Reading a Nanobody Interface on a RelE/ParE Toxin

The starting design is a 117-residue nanobody that sits against a largely helical surface of its target, a type II toxin-antitoxin system RelE/ParE family toxin from Ligilactobacillus agilis. Every structure is modelled, and every verdict on binding is a prediction from those models, not a measurement.

Target sequence: MKITAQADKDIRNIYEYIAYDLQSPKNASNQLERIEKCIMSLDHLPKRYRFYDREPWKTRGLRIVPIDNYCVFYFVDDDNLTVSIIRVMYSGRDIIAQLSQQNSSLR

Starting binder: QVQLVESGGGLVQAGGSLRLSCAASGITMSGLVLAWYRQDPGKQRALVARIYSLLYKEYDDSVKGRFTISRDNAKNTVHLQMNSLKPEDTAVYYCNAQDEDTGVDYWGQGTQVTVSS

Folding the sequences together gives this model.
């Protein structure tokens, strides 16, 4: 399992927003626990979730799994038997814009 | 009554490894921010590592890549895996648990780590 630098930052930003901007540290902890359980579950049967339907990400093999009001975006690398978590985003964000920022670091 | 009890400290040669453990009683670690601090003689306690959740962790720059903080909420424990130890890592290490809702901190008694060259 690999977590990209941007996905790590996404996770940190989600915690900080809920805990500090919304002043709800317990809710932040609970939300992160559910997101992280979803992420860790991807070590088992990682191809069970659909491809993200938008190009060029669909052709590149980007997968999406919804969890609460968030989406986890990831690749499966069969050659290295690993899962790479690319982004974790609130589902109300402009996903296309956010993924386009990440696109230059994907290979 | 809340208690944090550290274990796993001791004497180790440079390049060696130690695993520190901290067990809580009287409080549930789930939902708390957990940390390890160190104290050098004559100095204030300094943050070594903090864990907010399974994947959200912070490290002092001097330990990145060598130390790993982890938590096991089911066992009510937090750990510090210390690899590639250096004489500079010699200190008393303290377990800390913080309830961010109340602002209350809990501290362990500390465990000595000594790294010989």
């Amino acid at each position: 399992m690999k977590i990209t630098a941007q996905a790590d930052k996404d996770i940190r930003n989600i915690y900080e927003y809920i805990a500090y901007d919304l002043q709800s540290p317990k809710n932040a902890s609970n939300q992160l626990e559910r997101i992280e359980k979803c992420i860790m579950s991807l070590d088992h049967l990682p191809k069970r979730y659909r491809f993200y339907d938008r190009e060029p990400w669909k052709t590149r093999g980007l997968r999406i799994v919804p969890i609460d009001n968030y989406c986890v975006f990831y690749f499966v690398d069969d050659d290295n038997l690993t899962v790479s978590i690319i982004r974790v985003m609130y589902s109300g964000r402009d996903i296309i814009a956010q993924l386009s920022q990440q696109n230059s670091s994907l290979r | 009554q809340v208690q944090l009890v550290e274990s796993g400290g001791g004497l180790v040669q440079a390049g060696g490894s130690l695993r520190l453990s901290c067990a809580a009683s009287g409080i549930t670690m789930s939902g708390l921010v957990l940390a390890w601090y160190r104290q050098d003689p004559g100095k204030q306690r300094a943050l070594v590592a903090r864990i907010y959740s399974l994947l959200y962790k912070e490290y002092d720059d001097s330990v990145k890549g060598r130390f790993t903080i982890s938590r096991d909420n089911a066992k009510n424990t937090v750990h510090l895996q210390m690899n590639s130890l250096k004489p500079e890592d010699t200190a008393v290490y303290y377990c800390n648990a913080q309830d961010e809702d109340t602002g209350v901190d809990y501290w362990g008694q500390g465990t000595q780590v000594t790294v010989s060259s």

Numbering runs sequentially along each chain, not by an antibody scheme. The binder's CDR2 loop supplies most of the interface: Tyr52 and Tyr56 lean on target Tyr15, while Ser53, Leu54 and Leu55 hydrogen-bond to target Glu36. From CDR3, Glu100 and Asp101 reach target Pro25. Each step makes a substitution in the incumbent, the best binder so far.

Q: Is the Tyr56Glu variant predicted to bind less well than the incumbent?

A: Yes, it is predicted to bind far more weakly. Tyr56 rests against target Arg12 and Tyr15 and hydrogen-bonds to Glu16; with glutamate, no reliable pose emerges. Losing the ring and bringing negative charge near Glu16 probably both cost something.

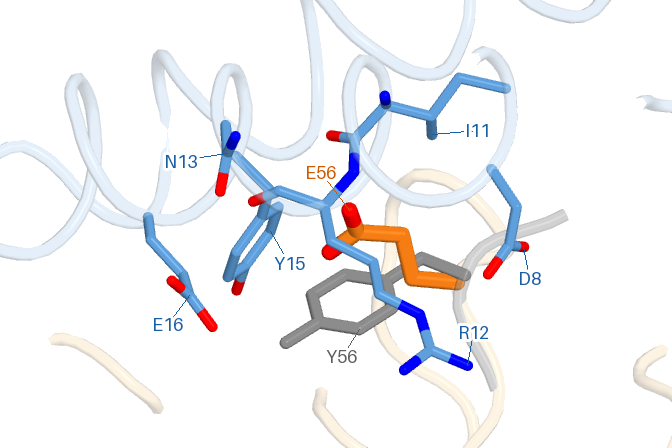
Tyr56Glu is overlaid on the earlier pose, with the old side chain gray, the new one orange, and target residues including Arg12, Tyr15 and Glu16 blue. Only one of the repeated predictions is pictured each time, with dashes for its possible hydrogen bonds; the description keeps to bonds found in a majority of the models.

Q: Does Gly31His hurt predicted binding?

A: No, it helps in the model, and His31 is carried forward. Glycine at this CDR1 position only grazes target Ser29. Histidine lies against target Lys26 and hydrogen-bonds to Ser29 and Asn30, so its polar ring seems to engage a surface that glycine leaves unused.

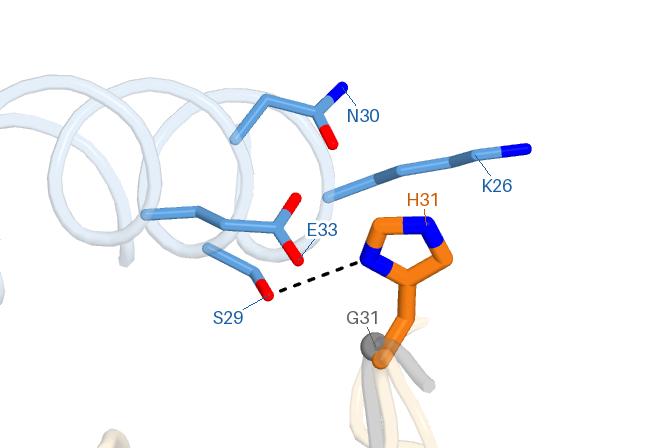
Gly31His appears beside target Lys26, Ser29, Asn30 and Glu33.

Q: Briefly, Leu55Trp and binding?

A: It is predicted to impair binding severely. Leu55 nestles among target Ile11, Glu36 and Ile39, with its backbone hydrogen-bonded to Glu36. The tryptophan variant cannot be placed with confidence, perhaps because its ring is too bulky for that space.

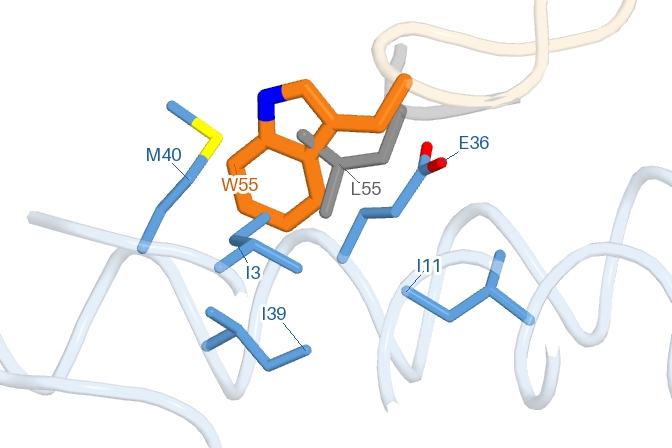
Leu55Trp is shown with target Ile3, Ile11, Glu36, Ile39 and Met40.

Q: Would you keep the Leu54Phe variant or drop it?

A: Drop it; predicted binding suffers badly. Leu54 touches target Glu36 and Met40 and also bonds to Glu36 through its backbone. Phenylalanine is hydrophobic too, yet leaves the pose uncertain, which suggests that shape matters here.

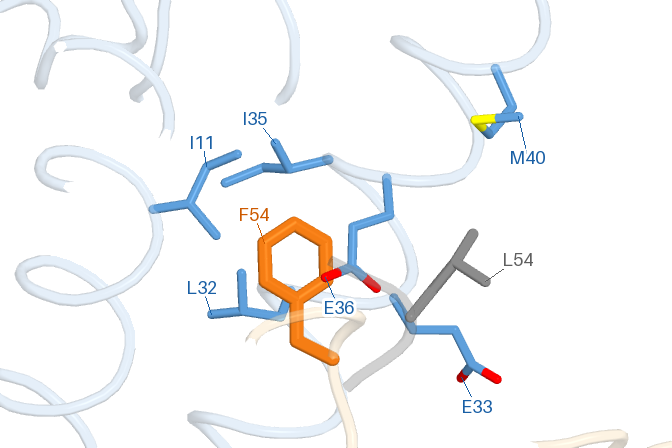
Leu54Phe is overlaid on the earlier pose near target Leu32, Glu36 and Met40.

Q: Would Tyr56Asp likely compromise the binder's hold on the target?

A: Yes, the predicted hold is much weaker. No dependable arrangement replaces tyrosine's contacts with target Arg12, Tyr15 and Glu16. Aspartate presumably shares glutamate's problems, and the nearby arginine is apparently not enough to make an acid suitable.

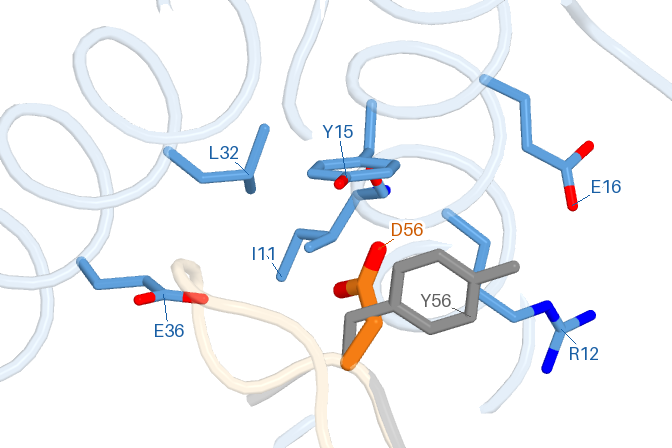
Tyr56Asp is superimposed on the earlier pose beside target Arg12, Tyr15 and Glu16.

Q: Is the Leu55Thr variant expected to bind more weakly than the incumbent?

A: Yes, its predicted binding is much weaker. The model finds no convincing placement. Short, polar threonine probably cannot cover target Ile11 and Ile39 as leucine does. Together with the tryptophan result, this points to a need for a medium-sized hydrophobic side chain.

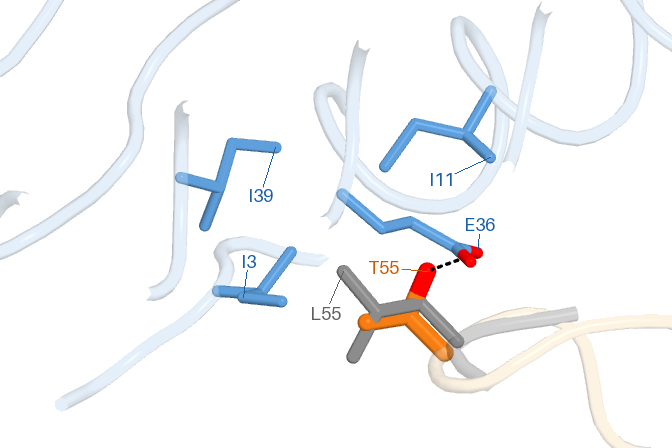
Leu55Thr appears with target Ile3, Ile11, Glu36 and Ile39.

Q: Does Asp101Arg hurt binding?

A: Yes, it hurts predicted binding greatly. Asp101 in CDR3 rests on target Pro25, whereas the arginine variant has no trustworthy pose. Length or reversed charge could be responsible, but that modest contact does not explain so large a loss.

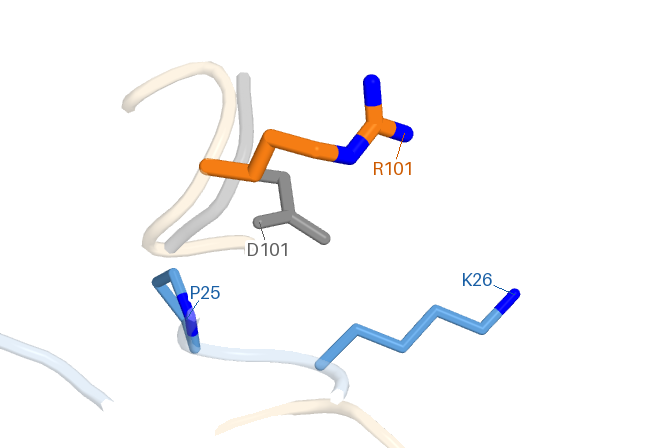
Asp101Arg is overlaid on the earlier pose near target Pro25 and Lys26.

Q: In short, what does Tyr52Met do to binding?

A: It sharply impairs computed binding. The Tyr52 ring lies against target Tyr15, and with methionine the binder's position becomes doubtful. A flexible, nonpolar chain appears to be a poor replacement here.

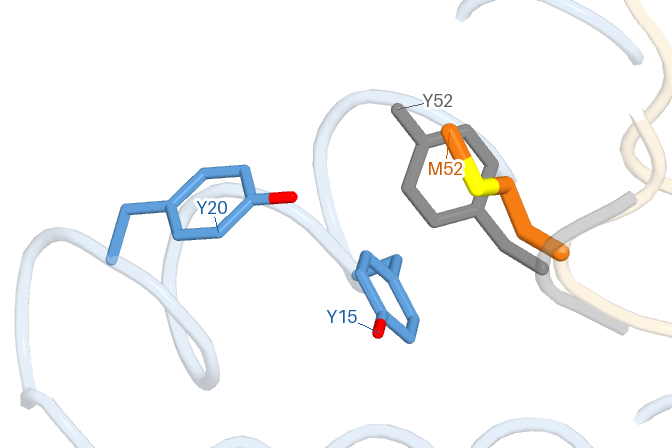
Tyr52Met is shown beside target Tyr15 and Tyr20.

Q: Would you keep Tyr52Arg or drop it?

A: Keep it; predicted binding improves, and Arg52 joins His31 in the incumbent. Arginine preserves the contact with target Tyr15 and adds a hydrogen bond to Tyr20. The backbone of binder Lys57 also gains a hydrogen bond to target Arg12. Like tyrosine, and unlike methionine, arginine ends in a flat group capable of donating hydrogen bonds, which may suit these aromatic neighbours.

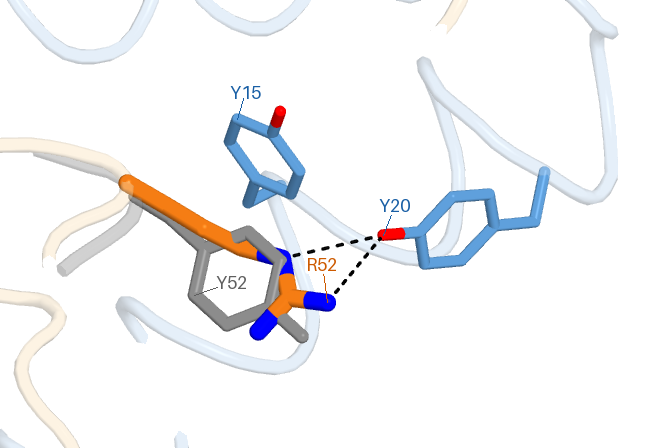
Tyr52Arg is shown beside target Tyr15 and Tyr20.

Q: Is Tyr56Trp likely to compromise the hold?

A: Yes, a large loss is predicted. In the incumbent, Tyr56 fits against target Arg12, Tyr15 and Glu16 and hydrogen-bonds to Glu16. Tryptophan yields no settled pose, so aromatic character seems insufficient; its larger ring and differently placed donor may not fit.

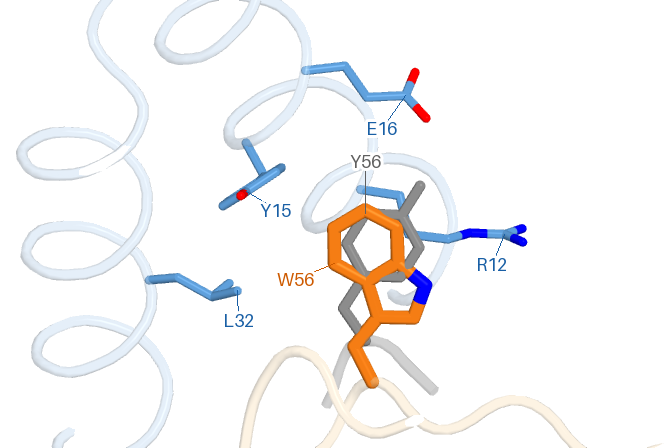
Tyr56Trp appears with target Arg12, Tyr15, Glu16 and Leu32.

Q: Is predicted binding poorer with Asp101Ile?

A: Yes, predicted binding is far poorer. Isoleucine still touches target Pro25, while binder Leu55 loses its contact with target Ile39. The local contacts leave this unexplained, though the arginine and isoleucine results together suggest that aspartate's charge or small size matters.

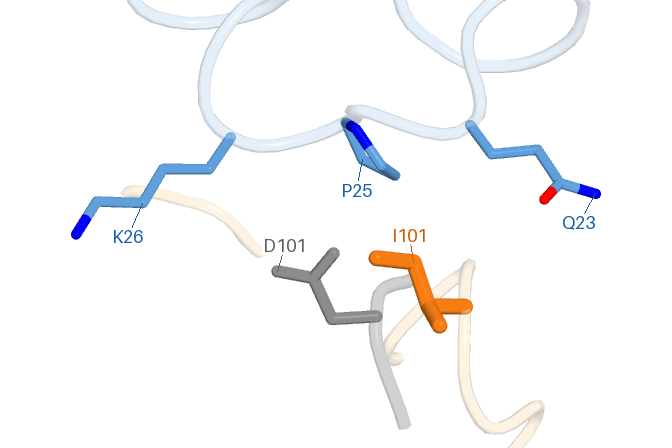
Asp101Ile is drawn with target Gln23, Pro25 and Lys26.

Q: Does Tyr56Phe hurt binding?

A: Yes, modelled binding falls steeply. Only the hydroxyl is removed, yet the binder can no longer be placed reliably. The ring could in principle still meet target Arg12 and Tyr15, so the hydrogen bond to Glu16 looks important.

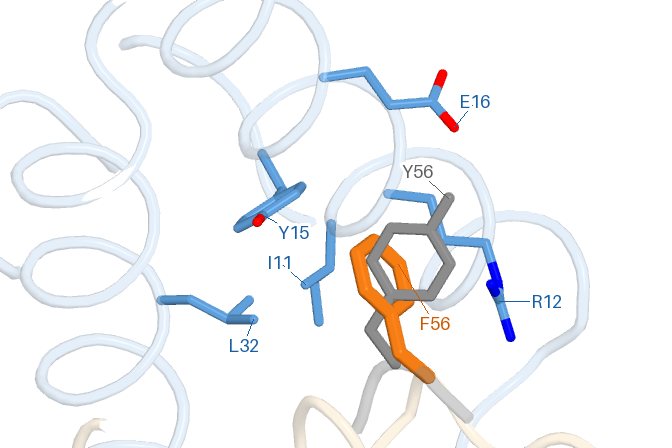
Tyr56Phe appears among target Ile11, Arg12, Tyr15, Glu16 and Leu32.

Q: Briefly, Glu58Asp and binding?

A: It improves predicted binding, so Asp58 is carried forward with His31 and Arg52. Glu58 in CDR2 merely brushes target Arg12, whereas aspartate forms a salt bridge with it. The charge is unchanged, so the shorter chain presumably positions it better.

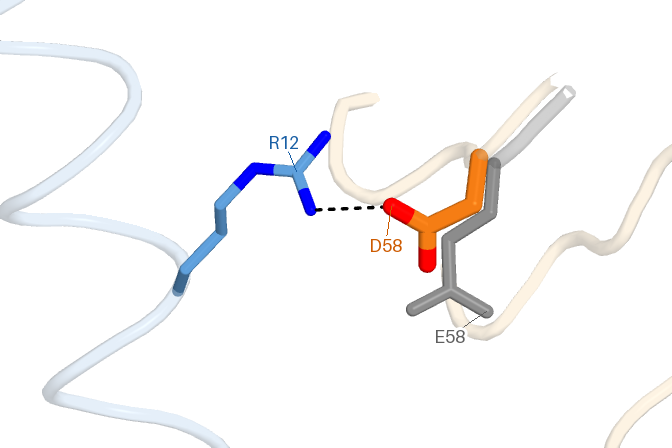
Glu58Asp is shown beside target Arg12.

Q: Is Leu55Pro one to keep or to drop?

A: Drop it; expected binding suffers heavily. No credible pose remains. Proline lacks a backbone amide hydrogen and restricts the loop, so it may disrupt both the backbone bond to target Glu36 and the fit against Ile11 and Ile39.

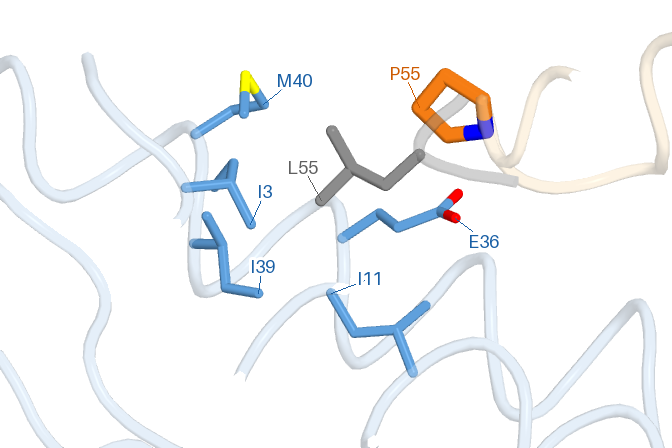
Leu55Pro is overlaid on the earlier pose near target Ile11, Glu36 and Ile39.

Q: Would Val104Glu likely loosen the binder's hold?

A: Unlikely; the predicted hold stays about the same, and the incumbent keeps Val104. Neither valine nor glutamate at this CDR3 position makes lasting contact with the target, which probably explains the indifference.

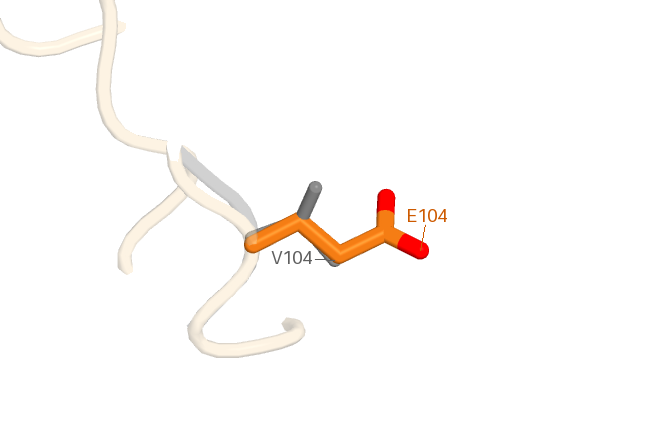
Val104Glu is shown with no target residue close enough to draw.

Q: Would the Val33Trp variant be predicted to bind less well than the incumbent?

A: Yes, it is expected to bind far more weakly. Val33 in CDR1 scarcely reaches target Tyr15, and tryptophan only skims Tyr15 and Tyr20. Elsewhere, binder Arg52 trades its hydrogen bond to target Tyr20 for bonds to Tyr15 and Ser29, and binder Tyr56 gains contact with target Leu32. Binder Leu54 and Asp101 lose their packing against target Glu36 and Pro25, respectively. The added bulk seems to displace useful contacts while contributing little itself.

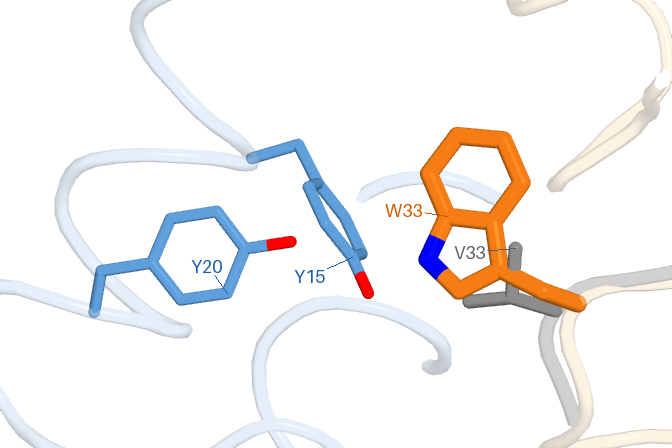
Val33Trp is drawn with target Tyr15 and Tyr20.

The best design overall combines Gly31His, Tyr52Arg and Glu58Asp. It is predicted to bind far better than the start, with moderate confidence in the modelled interface. In this model His31 lies against target Lys26 and Ser29 without its earlier hydrogen bonds, so those bonds deserve caution.

Final binder: QVQLVESGGGLVQAGGSLRLSCAASGITMSHLVLAWYRQDPGKQRALVARIRSLLYKDYDDSVKGRFTISRDNAKNTVHLQMNSLKPEDTAVYYCNAQDEDTGVDYWGQGTQVTVSS

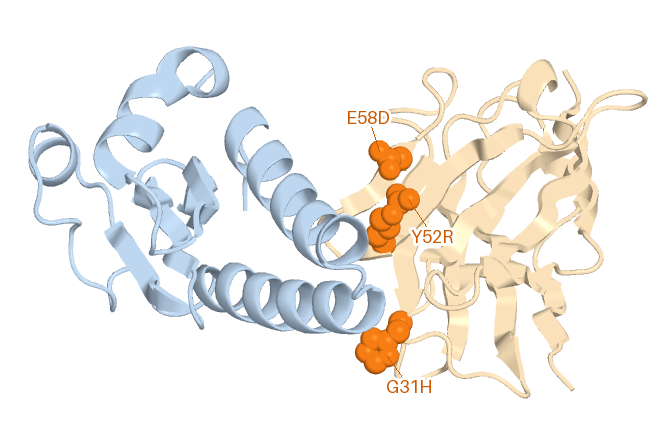
The whole final complex shows the target in pale blue, the binder in pale orange, and side chains that differ from the start as orange spheres.

For this target, the predictions favor an interface built around CDR2. Binder Ser53 and the backbones of Leu54 and Leu55 hydrogen-bond to target Glu36, while the leucine side chains cover target Met40, Ile11 and Ile39. Binder position 56 calls for tyrosine, with a ring for target Arg12 and Tyr15 and a hydroxyl for Glu16.

Around that core, they favor histidine at binder position 31 against target Lys26 and Ser29, arginine at 52 reaching target Tyr15 and Tyr20, and a short acid at 58 paired with target Arg12. In CDR3, they favor retaining Asp101 beside target Pro25; binder Glu100 hydrogen-bonds to target Tyr15 and Tyr20, though no step tests it. They argue against larger rings at binder positions 54 and 55, threonine or proline at 55, acids or other aromatics at 56, methionine at 52, arginine or isoleucine at 101, and tryptophan at 33.